The target is a Nudix hydrolase domain-containing protein from the Patescibacteria group.

Target sequence: MSKFQKIESIGIVLLNAQNKVLVVFKKMTRVWEYPQGTREVNEDPLETLKREVAEETNIKNFRLVKDFCKKTYYRFSRDKELFDKTVTYFLGMTNEEVKLSEEHEQYRWCSFEEANRLFRHENHKKVLEAVVKRLGQPLIYLD

Starting antibody Fv, with VH and VL each numbered sequentially: VH: QVQLVQSGAEVKKPGSSVKVSCKVSGGSISDYFFNWVRQAPGQGLEWMGRIFPLFSLINYAQKFQGRVTITADESTSTAYMELSSLRSEDTAVYYCARQEFDQNELIWGQGTMVTVSS VL: DIQMTQSPSSLSASVGDRVTITCQASQDIKTSVNWYQHKPGKAPNLLISDASPPQTGVPSRFSGSGSGTHFTFTISSLQPEDIATYYCQHNYRPFRWTFGQGTKLEIK

A model of the two together, with the target as the first chain:
């Protein structure tokens, strides 16, 4: 049995002041997803998150919601290699505008219904549902 | 402008059921909470339950568990509350309310009078 | 369910008076309390959310405070149009509300 290589990624459900969800389009895979990136060696999740959000969107300031952490898992194969991917999602708020890099990704600020419709992967929809459940409670932010 | 328009007044016999509708005009139904609240004559406000239609996330107040059914039809932009096994003490005005996540924006329907009498 | 106990059940005051209504929760709900004004023939009106400053468009004479299990709603200078029944309501547990029994406010 081939051994699965592990991939750890950190993602964020990012909301603006109008409670719209930021989704980004990855040209390589041709899917809409949340901003996310692979964790670097010896990097804690918050460092990864700040780096990835800034790299993809040029958003540098956002507030994380306390007591939200949703993990998703899936397996895939690529070029005869097997992968176990874990994505850990946080929930955050920002008032900043998006400025994508020139690396040809698209973005949208979506209603929850639009985001759910755009997502093809069930894990992205499950994350969105978890966000709705968390937003049914008062928000407390990490400083 | 978003408005919630409820179905008209009803008179019902004890033991029957009533289904009140709440139609959204000028806005979405899928990604908002819809609450149902009633007020009997001379009584306070009483929360009955709510739905988040996109994910069919439904909660009922313990008092109404087993008698109330809350649903939504996204194709008609309409939320529903059905109350079964009606009694005279179920005579009340029934309200629907669309809620944002943090309750900063709350839009109410006009209310539906339901009278339960023999 | 979390119980919300309001006091007093009714209250009579003069125009210009300071009015205070209290609400006690049966368990710690942090600041997750809302205050509604309800006038006959109208839908309830949310005045205060999360025991914080009043909602946009709400007169500044209305205020809320408190945390944990004890909460206070205040009208700093009572006006004739403030005749209504006032309710506290918790939203601490996801997808659940409970209203207090109400406080009927009348003007002398």
């Amino acid at each position: 049995m081939s051994k699965f290589q592990k991939i750890e990624s950190i993602g964020i459900v990012l909301l603006n002041a109008q409670n719209k969800v930021l989704v980004v389009f990855k040209k390589m895979t041709r899917v809409w997803e949340y901003p996310q990136g692979t964790r670097e060696v010896n990097e804690d999740p918050l460092e990864t998150l700040k780096r990835e959000v800034a790299e993809e969107t040029n958003i540098k300031n956002f507030r994380l919601v306390k007591d939200f952490c949703k993990k998703t898992y899936y397996r895939f194969s690529r070029d005869k290699e097997l992968f176990d991917k874990t994505v850990t999602y946080f929930l955050g708020m920002t008032n900043e505008e998006v400025k994508l890099s020139e690396e040809h990704e698209q973005y949208r600020w979506c209603s929850f219904e639009e985001a759910n419709r755009l997502f093809r992967h069930e894990n992205h929809k499950k994350v969105l549902e978890a966000v709705v459940k968390r937003l049914g409670q008062p928000l407390i932010y990490l400083d | 402008q978003v408005q919630l328009v409820q179905s008209g007044a009803e008179v019902k016999k004890p033991g029957s059921s009533v289904k009140v509708s709440c139609k959204v005009s000028g806005g979405s139904i899928s990604d908002y909470f819809f609450n149902w609240v009633r007020q009997a004559p001379g009584q306070g406000l009483e929360w009955m339950g709510r739905i988040f239609p996109l994910f069919s996330l439904i909660n009922y107040a313990q008092k109404f568990q087993g008698r109330v059914t809350i649903t939504a039809d996204e194709s008609t932009s309409t939320a529903y509350m059905e109350l079964s096994s009606l009694r005279s003490e179920d005579t009340a005005v029934y309200y629907c309310a669309r809620q944002e996540f943090d309750q900063n924006e709350l839009i109410w329907g006009q209310g539906t009078m339901v009278t339960v009498s023999s | 369910d979390i119980q919300m106990t309001q006091s007093p059940s009714s209250l009579s005051a003069s125009v210009g008076d300071r009015v205070t209504i209290t609400c006690q929760a049966s368990q710690d709900i942090k600041t997750s309390v809302n205050w509604y004004q309800h006038k006959p023939g109208k839908a309830p009106n949310l005045l205060i959310s999360d025991a914080s400053p009043p909602q946009t468009g709400v007169p500044s004479r209305f205020s809320g405070s408190g945390s944990g299990t004890h909460f206070t709603f205040t009208i700093s200078s009572l006006q004739p149009e403030d005749i209504a029944t006032y309710y506290c309501q918790h939203n601490y547990r996801p997808f659940r509300w409970t209203f207090g029994q109400g406080t009927k406010l009348e003007i002398k």

The structures and binding effects that follow may be plausible, but all are computed, not measured.

What happens if we begin with VH D31->Q in CDR-H1 and VH F101->Y in CDR-H3?

Prediction: The variant ranks far worse than the start. VH D31 originally hydrogen-bonds to target S111 and the backbone of F112 and E113, while VH F101 rests against target N19, F112, V132 and L135. The variant cannot be placed reliably, and we cannot tell which replacement is responsible. The start remains the current lead.

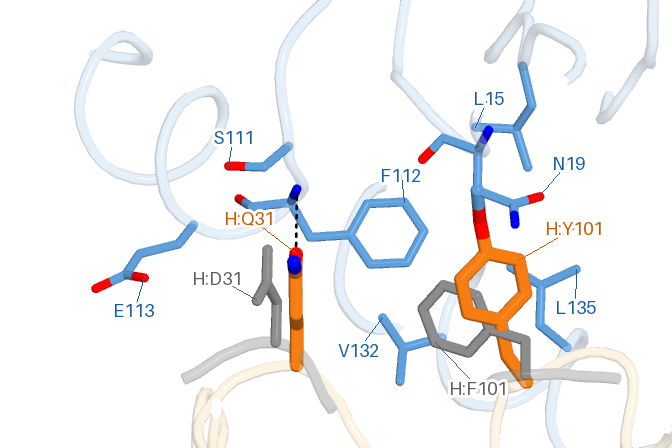
VH D31->Q and F101->Y, with old side chains gray, new ones orange, and target residues including S111, F112 and L135 blue. Throughout, dashed lines are the polar contacts of just the one model drawn; the discussion ignores those that don't recur across predictions.

How does a larger ring in CDR-H2, VH F52->W, fare?

Prediction: It is strongly disfavored by the calculation. VH F52 lies against target V132, whereas tryptophan yields no dependable binding geometry. The site may lack room for an indole.

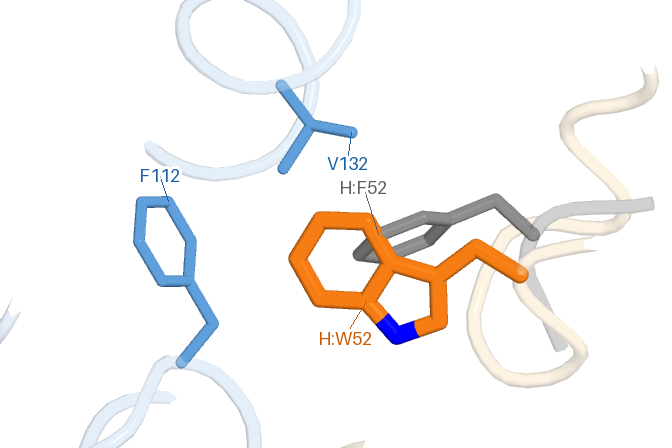
VH F52->W beside target F112 and V132.

What if CDR-H3 gives up a charge through VH D102->L?

Prediction: Predicted affinity rises, and this becomes the current lead. The aspartate has no lasting partner, but leucine reaches target M93 and L139, and VH E100 gains a hydrogen bond to target N19. A nonpolar side chain probably suits this greasy patch, where burying a carboxylate would be costly.

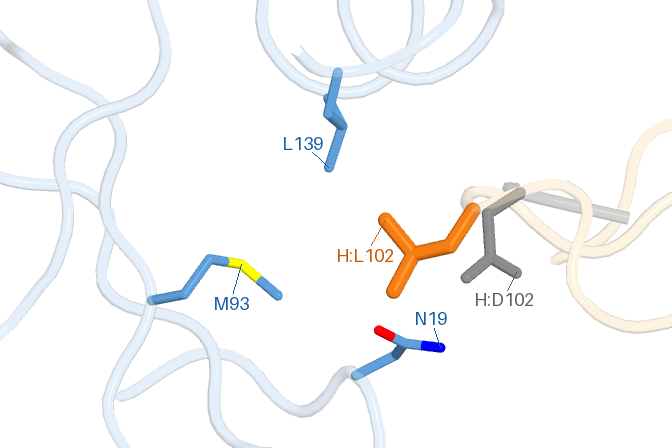
VH D102->L with target N19, M93 and L139.

What follows from pairing VH F55->H in CDR-H2 with VH L102->Y?

Prediction: The pair ranks far worse than the current lead. VH F55 nestles among target N116, L128, E129 and V132, and VH L102 covers target M93 and L139. More polar rings may suit these patches poorly, but the modelled complex is too uncertain to show it.

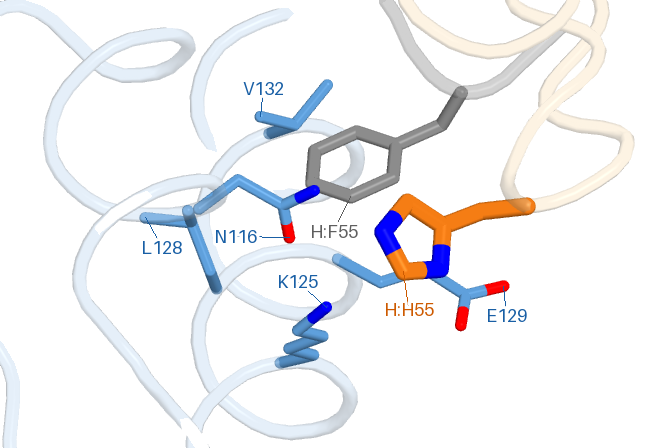
VH F55->H among target N116, L128, E129 and V132.

And if we combine VH F101->S and L102->F with VL R93->I in CDR-L3?

Prediction: Predicted affinity falls. VH 101 trades target F112 and L135 for N19, and VH 102 moves from target M93 and L139 to N19 and L135. VL 93 loses its salt bridge to target D67 and its contact with Q137. Hydrogen bonds from VH D31 to target F112 and VH E100 to target N19 also vanish, so no single replacement can be blamed.

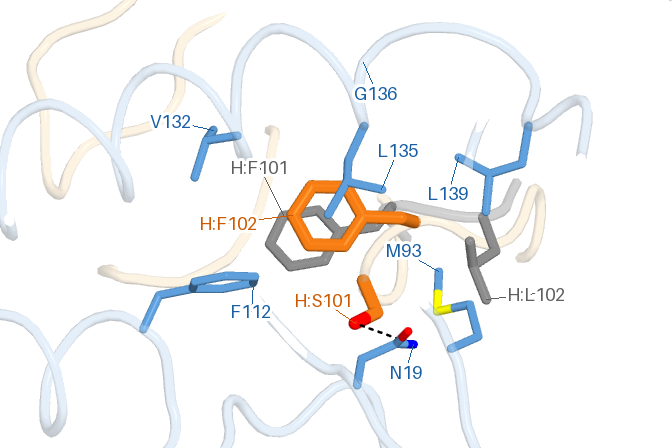
VH F101->S and L102->F with target N19, M93, F112, L135 and L139.

What does VL N91->L do in CDR-L3?

Prediction: The ranking is essentially unchanged, and the current lead stays. Asparagine only grazes target G136 and P138, and leucine finds no regular partner, so there seems little to lose or gain.

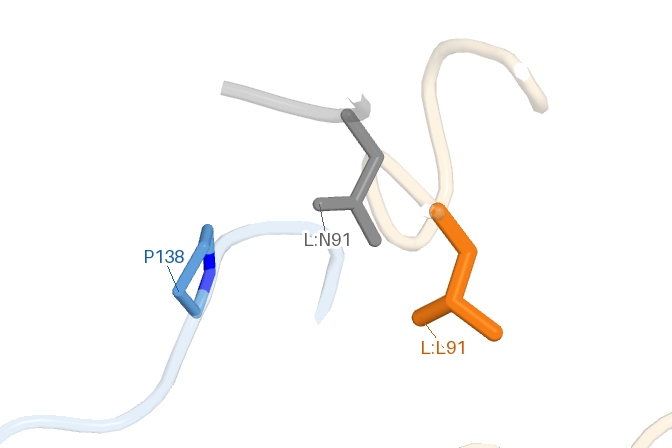
VL N91->L near target P138.

How about VL S32->N in CDR-L1, with VL Y92->F and F95->N in CDR-L3?

Prediction: The set is favored by the calculation and joins the current lead. VL N32 settles against target P138, which serine only brushes, and VL F92 reaches the same proline, where tyrosine has no persistent contact. VL 95 gives up target K133, G136 and Q137. Better coverage of the nonpolar proline ring may outweigh that loss, though this round cannot apportion the credit.

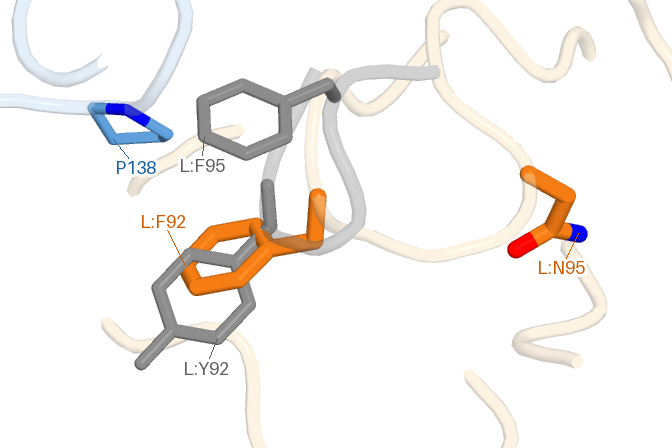
VL Y92->F and F95->N with target P138, the old binder laid onto the new pose.

What if VH F101->H is the only replacement?

Prediction: It is computed to be unfavorable. Histidine keeps target L135 but loses F112. VH D31 also stops pressing against target S111, and VH E100 loses its hydrogen bond to target N19. The smaller, more polar ring probably fills this hydrophobic site less well.

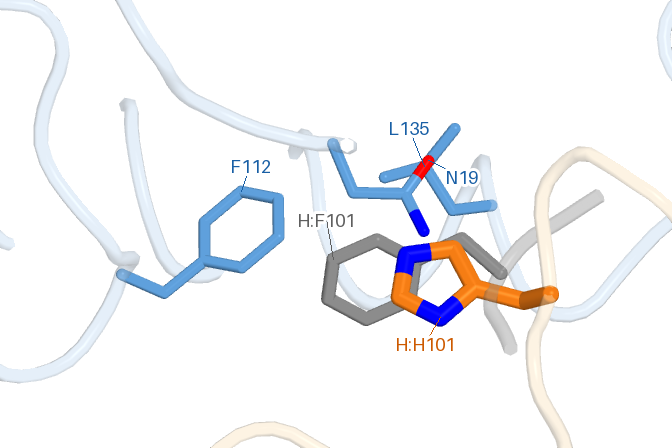
VH F101->H with target N19, F112 and L135.

How does VL R93->T compare?

Prediction: It ranks about level and is not kept. Threonine drops the arginine's contact with target Q137, and VH R50 loses its hydrogen bond to the target G136 backbone. VL P94 now meets Q137, which may compensate.

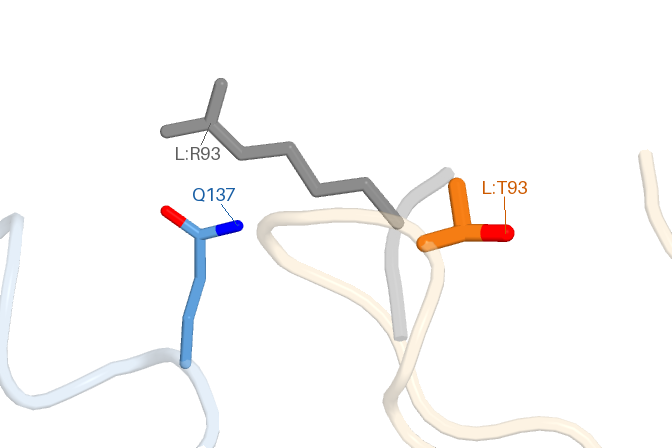
VL R93->T beside target Q137.

What comes of VH D31->Y together with VH F55->K?

Prediction: Predicted affinity falls sharply. The replacements remove an aspartate that hydrogen-bonds to target S111 and the E113 backbone, and a ring seated against target L128 and V132. No trustworthy arrangement emerges. Bulk at the first site or charge at the second could be the cause.

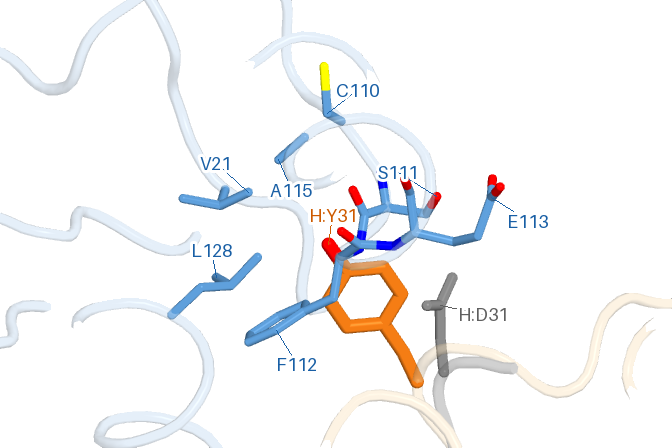
VH D31->Y near target S111, F112 and E113, the variant laid onto the earlier design's pose.

Where do VH S30->Y in CDR-H1, VH L57->R in CDR-H2 and VL N32->L take us?

Prediction: This combination ranks far worse. VH 30 still touches target E113, and VL 32 still touches target P138. VH L57, however, spans target E129, V132 and K133, while arginine keeps only K133, bringing two positive charges together. Repulsion may contribute, as may the lost contacts of VH D31 with target S111, VH L102 with target L139 and VL R93 with target Q137.

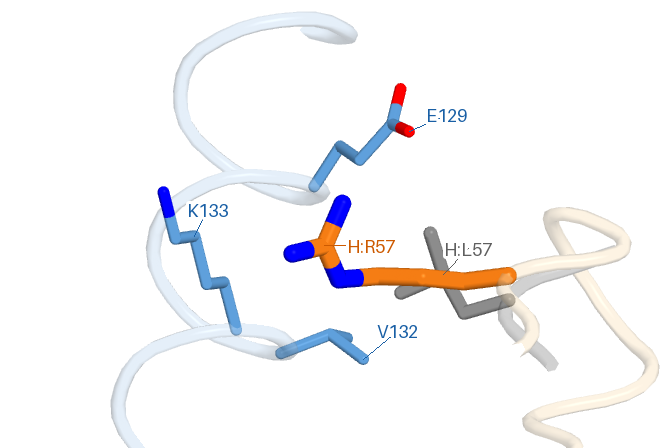
VH L57->R with target E129, V132 and K133.

What about VH D31->S and F33->L in CDR-H1, plus VH F52->Q?

Prediction: The calculation disfavors them. Of the aspartate's contacts, serine retains only the hydrogen bond to the target E113 backbone. VH 33 lets go of target V132 and G136, although VH Q52 still meets V132. VL P94 and N95 gain contacts while VH R50, L57 and L102 lose some, suggesting a looser VH fit overall.

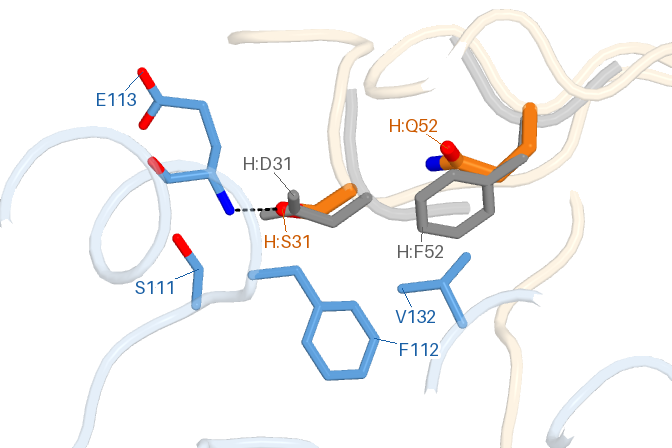
VH D31->S and F52->Q with target S111, F112, E113 and V132.

What happens with VH F101->M alongside VL R93->N and R96->V in CDR-L3?

Prediction: Predicted affinity holds about steady, and the current lead stands. Methionine reaches target F112 and L135 just as phenylalanine does, so nonpolar reach may matter more here than aromaticity. Both VL positions lose target Q137, which VL R96 only skims anyway, and VH D31 loses its hydrogen bond to target S111.

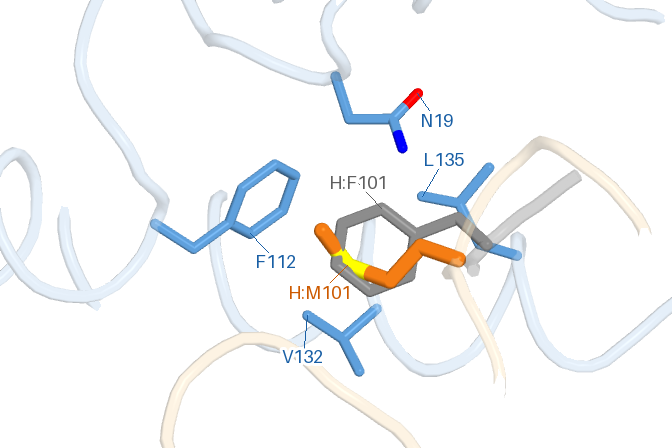
VH F101->M with target N19, F112, V132 and L135.

What is the effect of VH R50->S in CDR-H2?

Prediction: The design ranks worse. Arginine hydrogen-bonds to the target G136 backbone, and serine is presumably too short to do so. VH F33 also leaves G136, and VL N32 leaves target P138, suggesting that the arginine helps seat nearby loops.

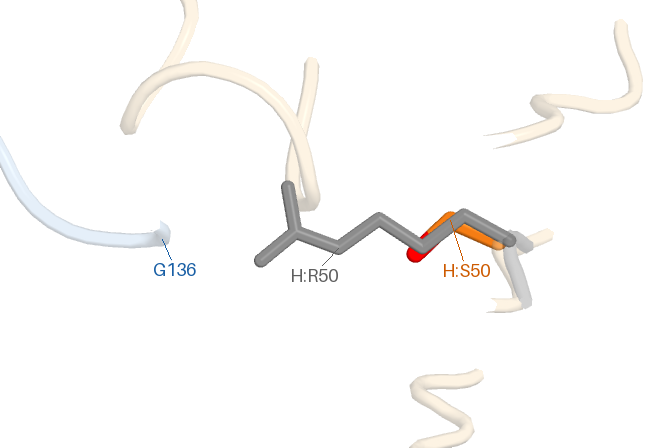
VH R50->S near target G136.

And VH F55->A on its own?

Prediction: It is computed to be highly unfavorable. Without the ring that lies among target N116, L128, E129 and V132, the binder has no well-defined placement. This round isolates the position and suggests that the phenylalanine is an anchor.

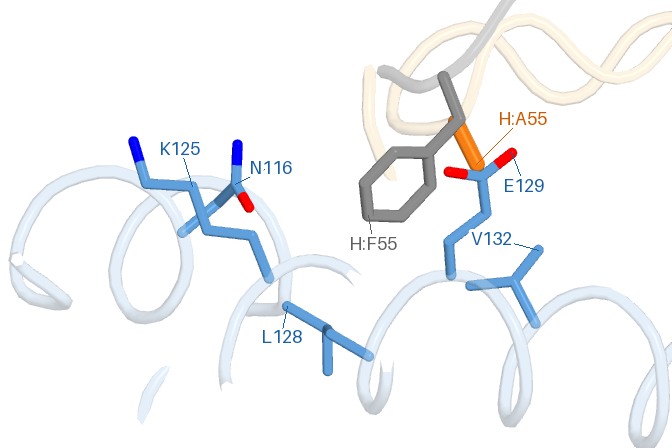
VH F55->A with target N116, L128, E129 and V132, the variant laid onto the earlier design's pose.

What if we exchange hydrophobic shapes with VH F55->L, L57->F and F101->I?

Prediction: The result ranks far worse. The original VH F55 and L57 cover the target helix around E129 and V132, and VH F101 touches target F112 and L135. The new contacts cannot be read with confidence, but hydrophobicity alone appears insufficient for at least one of these sites.

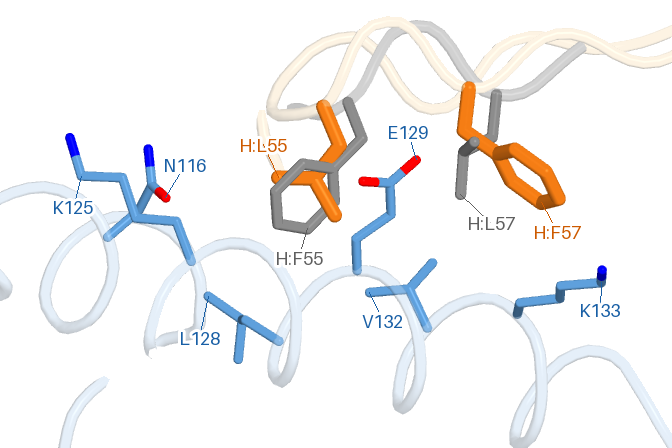
VH F55->L and L57->F with target L128, E129, V132 and K133.

How does VL K30->R in CDR-L1 fare with VL R93->S?

Prediction: Predicted affinity rises, and both replacements enter the current lead. Lysine has no stable partner, whereas VL R30 lies against target I140, despite approaching the like charge of target K66. VL S93 only brushes target Q137, which the arginine rests on. VL P94 now meets Q137, and VL F92 adds a hydrogen bond to it from its own backbone and a contact with target I140. A closer fit along this target loop may explain the gain, but neither replacement is tested alone.

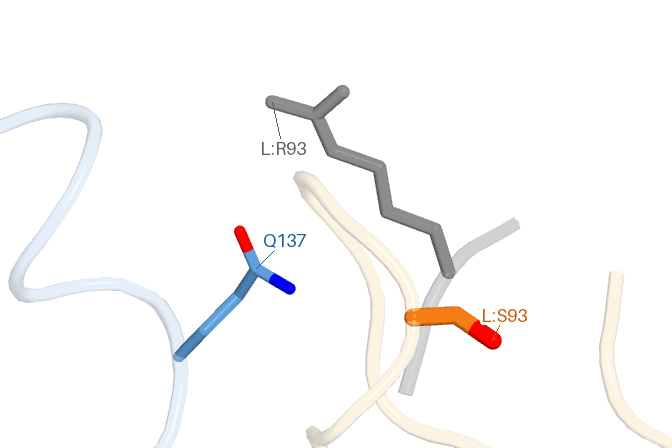
VL R93->S beside target Q137.

This last design is the best overall and ranks far better than the start, with a confidently predicted interface. It carries VH D102->L and VL K30->R, S32->N, Y92->F, R93->S and F95->N.

Final sequence: VH: QVQLVQSGAEVKKPGSSVKVSCKVSGGSISDYFFNWVRQAPGQGLEWMGRIFPLFSLINYAQKFQGRVTITADESTSTAYMELSSLRSEDTAVYYCARQEFLQNELIWGQGTMVTVSS VL: DIQMTQSPSSLSASVGDRVTITCQASQDIRTNVNWYQHKPGKAPNLLISDASPPQTGVPSRFSGSGSGTHFTFTISSLQPEDIATYYCQHNFSPNRWTFGQGTKLEIK

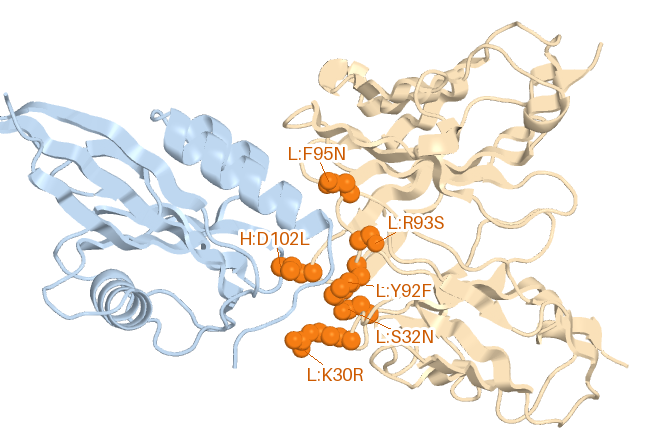
The final complex, target pale blue and binder pale orange, with side chains that differ from the start as orange spheres.

So what does this target want from a binder? The predictions favor closely fitted nonpolar side chains against its helices: phenylalanine at VH 55 by target L128 and V132, phenylalanine at VH 52 by V132, and phenylalanine or possibly methionine at VH 101 by target F112 and L135. They also favor leucine at VH 102 against target M93 and L139. VH F33 and L57 seem worth keeping, though they are only changed in combinations.

Around that core, the predictions favor hydrogen bonds to the target backbone, from arginine at VH 50 to G136 and, less certainly, from aspartate at VH 31 to F112 and E113. They also favor coverage of the target loop from Q137 to I140, here supplied by VL R30, N32, F92 and P94, while VL 91 and 93 tolerate some change.

They disfavor trimming VH 55 to alanine, enlarging VH 52 to tryptophan, shortening VH 50 and making VH 101 polar. A positive charge at VH 57, next to target K133, is probably also best avoided.